An arginine on one of the target's strands stood at the edge of a largely hydrophobic binding site, forming a salt bridge with the starting minibinder. The target was a transmembrane protein, possibly just one domain of it. All structures and binding effects here were computed rather than observed.

Target sequence: MFNSAASTATLLLTAAALLACTPAYDWRTIQNNDDAYEVTFPAKPRSDARDIDVAGKPMRMKMQMAEAGDAVFAVGTVDLPDDDPATQRAALDFLQQGLARNLNAAPAAHPVDIDVAAGGRLSGTEISVRGTSGTSGTGADGQKSQARQIRARFIAKGTHAYQIAIVSTKVPPPDQIDQFFSSFKLF

Starting binder: MKEKIILSANEFMDVFDALLKMPDGKEGLFILMAYLMPGSDNEELQEELRKVIEEVKRRKAEQ

This is the structural model for those sequences.
Amino acid sequence: MFNSAASTATLLLTAAALLACTPAYDWRTIQNNDDAYEVTFPAKPRSDARDIDVAGKPMRMKMQMAEAGDAVFAVGTVDLPDDDPATQRAALDFLQQGLARNLNAAPAAHPVDIDVAAGGRLSGTEISVRGTSGTSGTGADGQKSQARQIRARFIAKGTHAYQIAIVSTKVPPPDQIDQFFSSFKLF
Amino acid sequence: MKEKIILSANEFMDVFDALLKMPDGKEGLFILMAYLMPGSDNEELQEELRKVIEEVKRRKAEQ
């Protein structure tokens, strides 16, 4: 009777599975004082900056992003020439319309609240773009085609406009999504 | 004068998925995310994105 051997193999496989599962999401707080936000990323973020053309005006866009699981988590910040509400709206419209144009999609948008570190909340916009034709999504994993998602939030404050995004081929667990989005706070 | 790249959502996600699966795909993922976030007008980004898409196609053809 090999119950001891079977038990040992089961424990080793369970232990290996636990070790292999940690840590797909290793959350750490990043304070970006230059861009006036705090957020948690599920891995050490990479940063970059590029010049962009917003409605004929040159602006600087900076990005932090981290890869975890089947997803990328990103924050983009556009440096605005001033804090005029019209300037802020133009930049937000550019980012939202750019996402739709660049993906040839017409996503649904809805309001969300974004926390301010000093207290209170500001109104932003959330949109989603779902993949419609990945690998056959109606097989045993009927969720696969609906699991491809770009989910983004847009808000402006002061001389910054922000795009906060998760792009995934397999939607992360809801608590990981909430960890990222709810951790984003404006200064 | 080269035409600007505009990816449909499906095309974007196909390239994204391919880059996630490549052992050396992280730089391409970053370029693809930069395309998504700042828009498509930056000339340097467009050239980098073209190279990323071409490399993904080349690797698929080798499979």
């Amino acid at each position: 009777m090999f119950n001891s051997a079977a038990s040992t193999a089961t424990l080793l496989l369970t232990a290996a599975a636990l070790l292999a599962c940690t840590p797909a999401y290793d959350w750490r707080t990043i304070q970006n004082n230059d861009d006036a936000y705090e957020v948690t990323f599920p891995a050490k973020p990479r940063s970059d900056a590029r010049d962009i053309d917003v409605a004929g005006k040159p602006m600087r866009m900076k990005m932090q992003m981290a890869e975890a699981g089947d997803a990328v988590f990103a924050v983009g910040t556009v440096d605005l020439p001033d804090d005029d509400p019209a300037t802020q709206r133009a930049a937000l419209d550019f980012l939202q319309q750019g996402l739709a144009r660049n993906l040839n999609a017409a996503p649904a948008a809805h309001p969300v609240d974004i926390d301010v570190a000093a207290g209170g909340r500001l109104s932003g916009t959330e949109i989603s773009v779902r993949g419609t034709s990945g690998t056959s999504g109606t097989g045993a994993d009927g969720q696969k085609s609906q699991a491809r998602q770009i989910r983004a939030r847009f808000i402006a404050k002061g001389t910054h406009a922000y795009q906060i995004a998760i792009v995934s081929t397999k939607v992360p667990p809801p608590d990981q999504i909430d960890q990222f989005f709810s951790s984003f706070k404006l200064f | 004068m080269k035409e600007k790249i505009i990816l449909s959502a499906n095309e974007f996600m196909d390239v994204f998925d391919a880059l996630l699966k490549m052992p050396d795909g992280k730089e391409g993922l970053f370029i693809l995310m930069a395309y998504l976030m700042p828009g498509s007008d930056n000339e340097e980004l467009q050239e980098e994105l073209r190279k990323v898409i071409e490399e993904v196609k080349r690797r698929k053809a080798e499979q």

That arginine was Arg148. The binder's first helix lay beside it, and its second crossed the target's Met63 and Met65. Each design edited the best design so far, and its edits were carried forward only if predicted binding improved.

## Design 1: N10K+D17Q+M33F

In the binder's first helix, Asn10 hydrogen-bonded to the target's Thr132 and Asp17 touched Thr169. In the second, Met33 lay against the target's Met63, Met65, Val72 and Val167. With these edits, predicted binding appeared diminished. Gln17 hydrogen-bonded to Arg148, but Lys10 lost the Thr132 bond and Phe33 traded Met63 for Ala74. A positive charge near Arg148 or a rigid ring among the methionines may have been unwelcome.

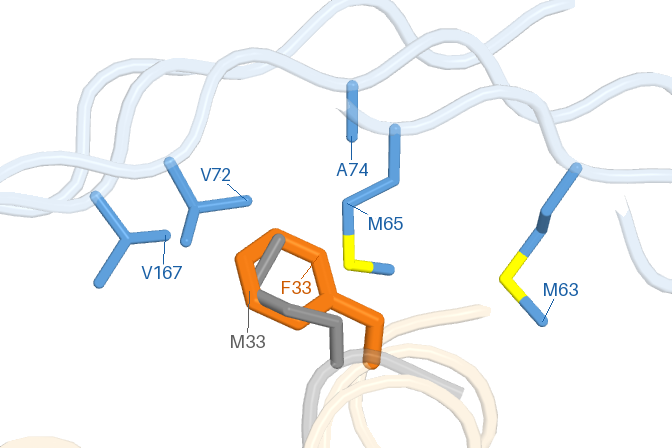
M33F beside the target's Met63, Met65 and Val72, with the old side chain gray, the new one orange and target residues blue. In every panel, a dashed line is a polar contact in that particular model; the discussion ignores those that don't recur across predictions.

## Design 2: F30E+Y35N+E44N

The binder's Phe30 covered the target's Arg46 to Asp48, Met63 and Met65. Tyr35 leaned on the target's Asn102, and Glu44 grazed Arg50. The edits probably impaired binding, according to the prediction. Glu30 took over the salt bridge to Arg46 from the binder's Glu27, Asn35 made a backbone hydrogen bond with Asn102, and Asn44 had no lasting partner. Losing both aromatic rings may have outweighed the polar contacts.

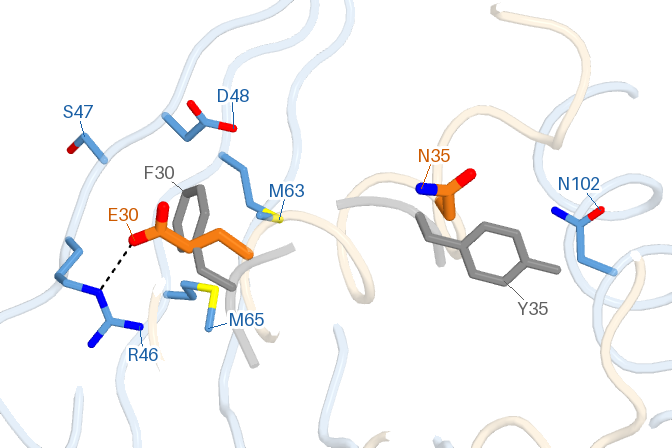
F30E and Y35N with the target's Arg46, Met65 and Asn102.

## Design 3: F30Y

This edit added a hydroxyl to the same Phe30 ring. With it, the binder was expected to bind about equally well. Tyr30 kept only the target's Met65, suggesting that the ring's other contacts mattered little.

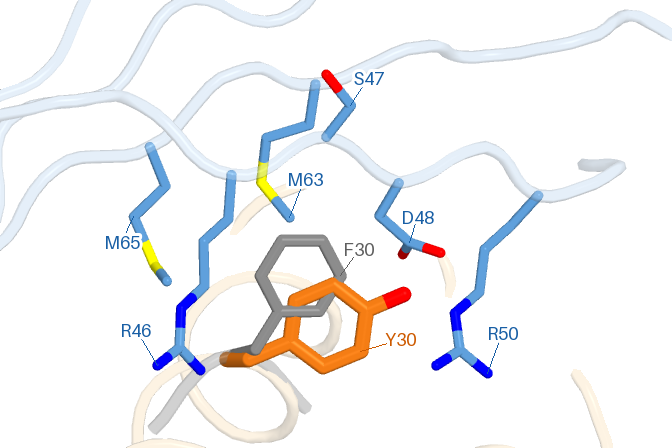
F30Y near the target's Arg46, Asp48 and Met65.

## Design 4: N10M+F12L+G39E

The binder's Asn10 bonded to Thr132, Phe12 rested against the target's Leu103 and Ile150, and Gly39, in a loop, had no regular partner. In the presence of these edits, modelled binding appeared greatly diminished. Met10 could not keep the hydrogen bond, Leu12 no longer reached Leu103, and Glu39 only brushed the target's Ile52. Thinner hydrophobic packing or a less flexible loop could have contributed.

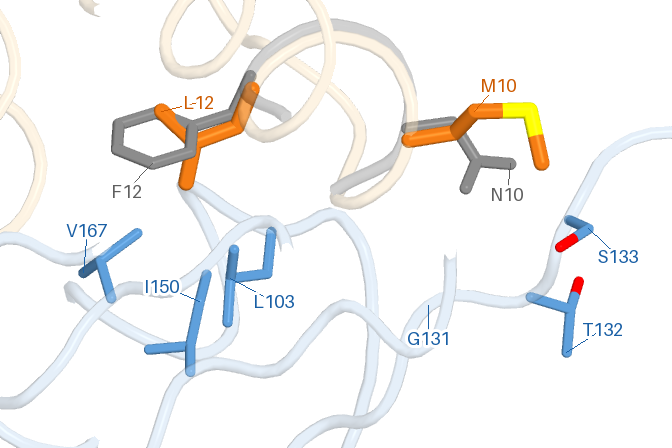
N10M and F12L with the target's Leu103, Thr132 and Ile150.

## Design 5: A9F+D17E+F30E

The binder's Ala9 touched the target's Leu103 and shared a backbone hydrogen bond with it. Asp17 met Thr169, and Phe30 covered the strands around Met65. These edits were predicted to improve binding and were carried forward.

Phe9 kept the backbone bond and reached the target's Val129, Arg130, Gly131, Arg148 and Ile150, apparently filling space that alanine left empty. The longer Glu17 formed a salt bridge with Arg148, to which the binder's Asn10 now hydrogen-bonded. Glu30 again paired with Arg46. No edit was isolated, so the credit belonged to the combination.

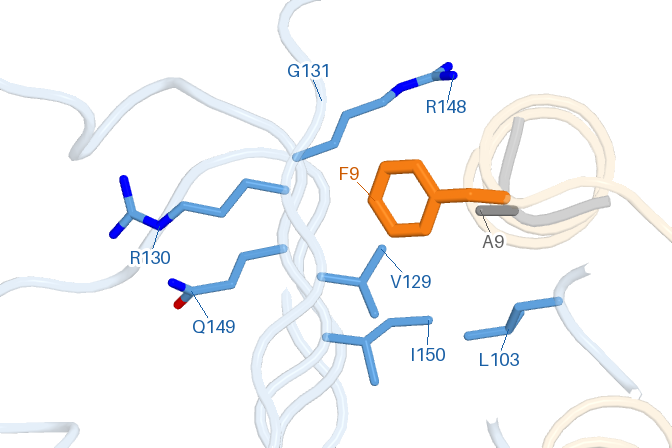
A9F among the target's Leu103, Val129, Gly131 and Ile150.

## Design 6: F16L

The binder's Phe16 lay across the target's Val72 and Val167 to Thr169. With F16L, the binder was expected to bind about as well as before. Leu16 retained Val167 and Thr169, so a smaller hydrophobic group seemed sufficient. Phe16 stayed.

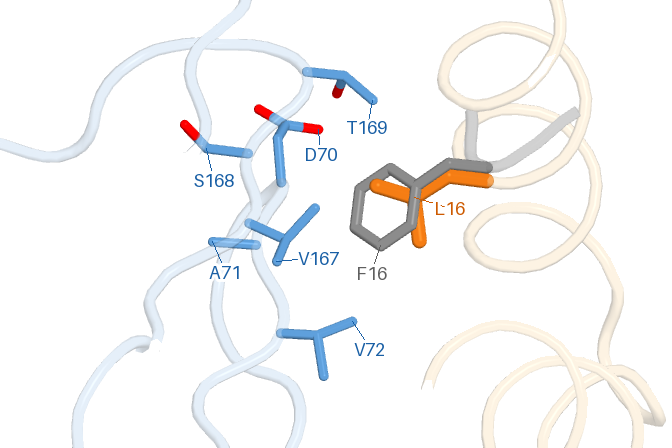
F16L beside the target's Val72, Val167 and Thr169.

## Design 7: K26R

The binder's Lys26, in the second helix, formed a salt bridge with the target's Glu67 and a backbone hydrogen bond with Arg46, despite their like charges. In the presence of K26R, predicted binding appeared essentially unaffected. Arg26 lost both bonds, though a new salt bridge between the binder's Asp41 and the target's Arg101 may have compensated.

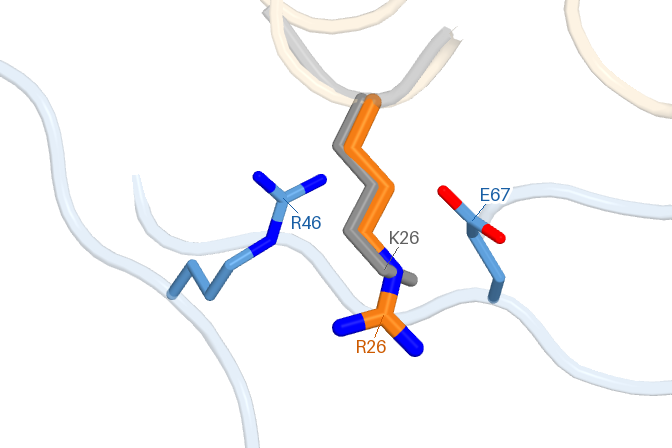
K26R with the target's Arg46 and Glu67.

## Design 8: M37F

The binder's Met37, just after the second helix, touched the target's Met63, Ala74 and Gln163. The prediction was that M37F probably made little difference to binding. Phe37 added the target's Met61 and Gly76, so there seemed to be room for a ring but no reward for it.

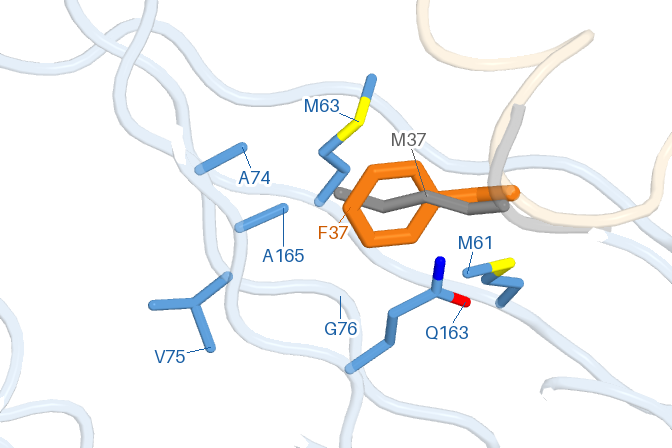
M37F among the target's Met61, Met63, Ala74 and Gln163.

## Design 9: I6P+K26G+E48D

The binder's Ile6 grazed the target's Arg101 and Asn102, Lys26 paired with Glu67, and the binder's Glu48 paired with the target's Arg50. With these edits, the binder was expected to bind worse. Its new Asp48 kept the salt bridge, but Pro6 lost contact and Gly26 held only the backbone bond to Arg46. Since arginine had lost Glu67 harmlessly, glycine's missing bulk, its poor helix propensity or the proline seemed likelier causes.

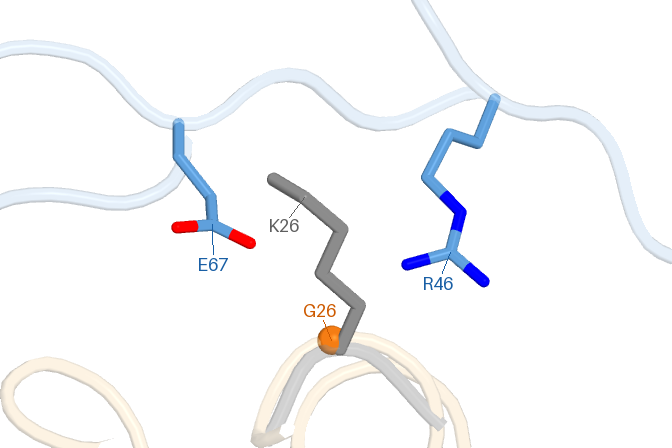
K26G beside the target's Arg46 and Glu67.

## Design 10: L7E+F16W+L20A

The binder's Leu7 skimmed the target's Asn102 to Asn104, Phe16 spanned Val72 and Val167 to Thr169, and Leu20 touched Asp70. Computed binding appeared sharply diminished by these edits. Glu7 gained a backbone hydrogen bond with Asn104, but Trp16 kept only the valines and Ala20 lost contact. Tryptophan may have been too bulky and alanine too short.

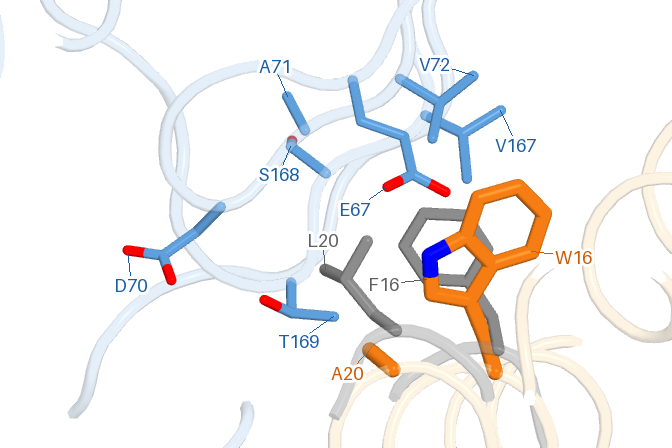
F16W and L20A with the target's Asp70, Val72 and Val167.

## Design 11: S8Y+F9L+M13S

The binder's Ser8 lightly touched the target's Leu103 and Asn104. Phe9 sat by Val129 and Ile150, and Met13 lay against Arg148, Ile150, Val167 and Thr169. The edits probably impaired binding severely in the model. The binder could not be placed reliably, leaving no contacts to interpret. Shrinking adjacent hydrophobic anchors was a plausible cause.

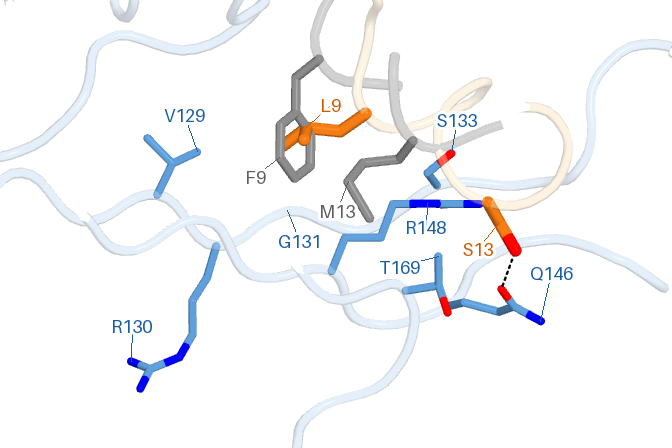
F9L and M13S near the target's Val129, Arg148 and Thr169.

## Design 12: E30R

The binder's Glu30 paired with the target's Arg46 and touched Met65. With E30R, the binder was predicted to bind better, and the edit was carried forward. Arg30 kept Met65 and formed a salt bridge with the target's Asp48, while the binder's Leu45 gained contact with Arg50. The long side chain apparently combined packing with a better-placed charge, enough to offset the nearby positive Arg50.

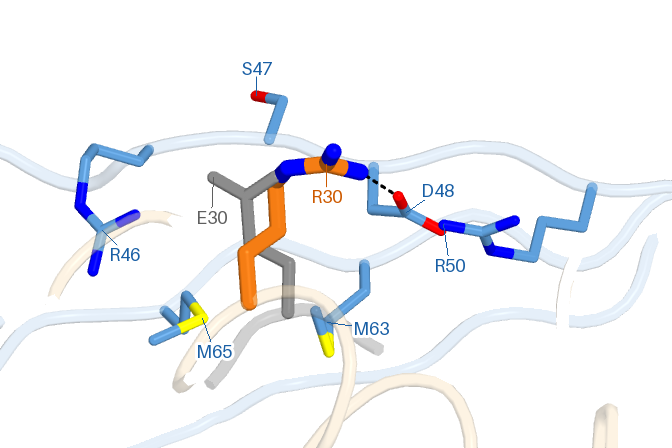
E30R among the target's Arg46, Asp48, Arg50 and Met65.

## Design 13: M22F+M37P+P38V

Among the binder's loop residues, Met22 had no regular partner, Met37 touched the target's Met61, Met63, Ala74 and Gln163, and Pro38 met Phe94, Leu95 and Gly98. With these edits, predicted binding appeared largely unaffected. Phe22 stayed clear, Pro37 kept the methionines, and Val38 turned to the target's Arg50 and Ile52. The loop seemed able to exchange one set of contacts for another.

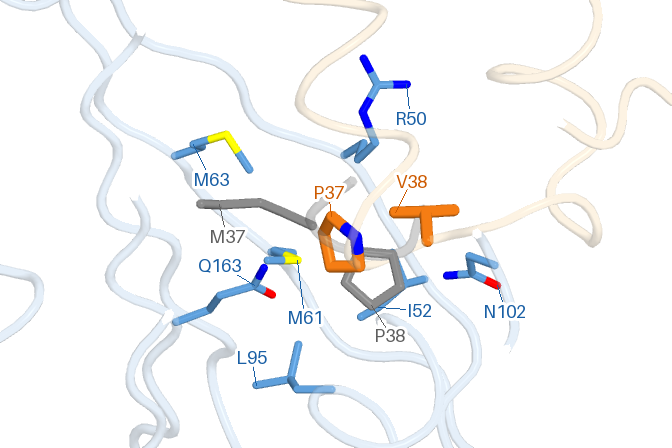
M37P and P38V with the target's Arg50, Ile52, Met61 and Met63.

## Design 14: F9D+A34I+Y35S

The binder's Phe9 occupied its hollow by Ile150, Ala34 touched the target's Arg50, and Tyr35 lay against Asn102 and hydrogen-bonded to it. These edits were predicted to impair binding greatly. Ile34 reached further across the strands, but Asp9 left the hollow and lost the Leu103 backbone bond, and Ser35 lost contact. Removing both rings probably outweighed any gain.

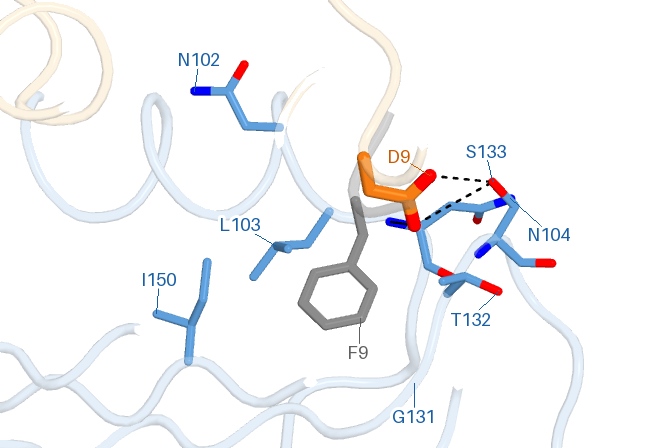
F9D near the target's Leu103, Asn104 and Ile150.

## Design 15: L36K

The binder's Leu36 ended the second helix against the target's Leu99, Leu103 and Ile150. With L36K, the binder was expected to bind worse. Lys36 touched only the target's Asn102, probably because burying its charge in that hydrophobic cluster was too costly.

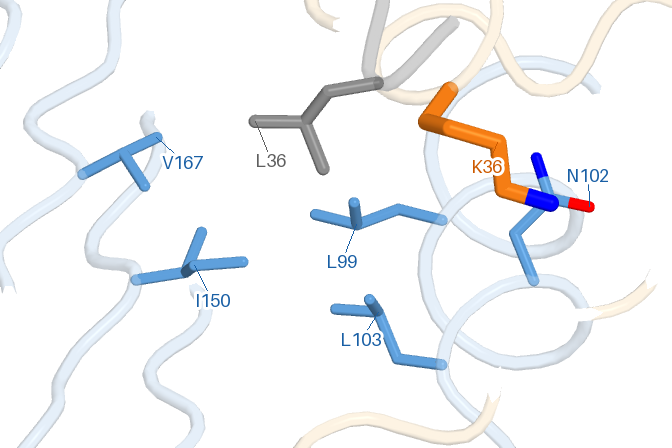
L36K beside the target's Leu99, Asn102, Leu103 and Ile150.

## Design 16: I6V+M13W+Y35L

The binder's Ile6 and Tyr35 both touched the target's Asn102, while Met13 lay by Ile150 and Val167. In the presence of these edits, modelled binding appeared greatly diminished. Val6 and Leu35 largely let go of Asn102. Trp13 made broader contact, but the binder shifted and Phe9 lost Val129, Arg130 and its Leu103 backbone bond. The bulky indole may have pushed the helix out of place.

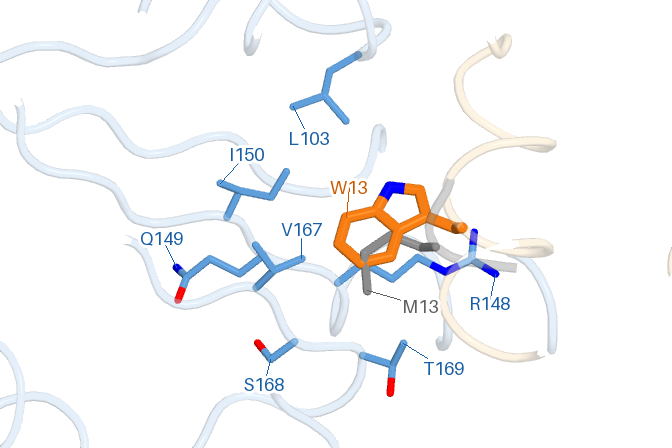
M13W among the target's Leu103, Arg148, Ile150 and Val167.

## The overall best

Design 12 was the best, differing from the start by A9F+D17E+F30R. Its predicted binding was far better than the start's, and its modelled interface was confident.

Final binder: MKEKIILSFNEFMDVFEALLKMPDGKEGLRILMAYLMPGSDNEELQEELRKVIEEVKRRKAEQ

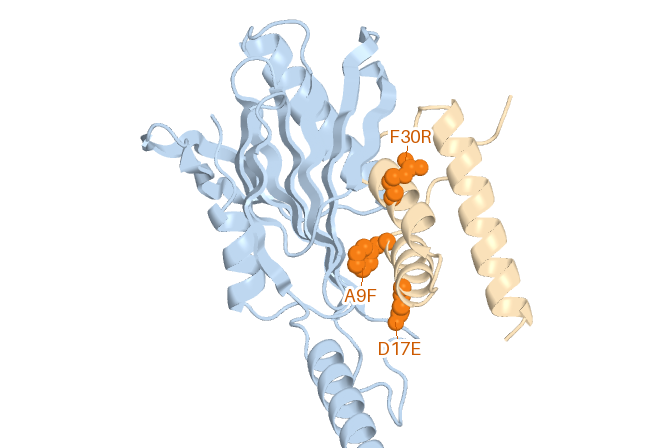
The final complex, with the target pale blue, the binder pale orange and side chains that differ from the start as orange spheres.

## What the target wants

The predictions favored a hydrophobic core of binder Phe9, Phe12, Met13, Met33 and Leu36 against the target's Leu103, Ile150, Val167 and neighbors. Of these, only Leu36 was tested alone. At the rim, they favored binder Asp14 and Glu17 beside Arg148, Asn10 as a hydrogen-bond partner, Tyr35 against Asn102, and arginine over glutamate at position 30, facing the target's Asp48. Binder position 16 accepted leucine, 26 either lysine or arginine, and 37 several nonpolar shapes.

The clearest thing to avoid was lysine at binder position 36. Combined edits also warned, less directly, against shrinking positions 9, 12 or 13, replacing Tyr35, placing glycine at 26, or putting tryptophan at 13 or 16. Extra contacts alone did not ensure better predicted binding.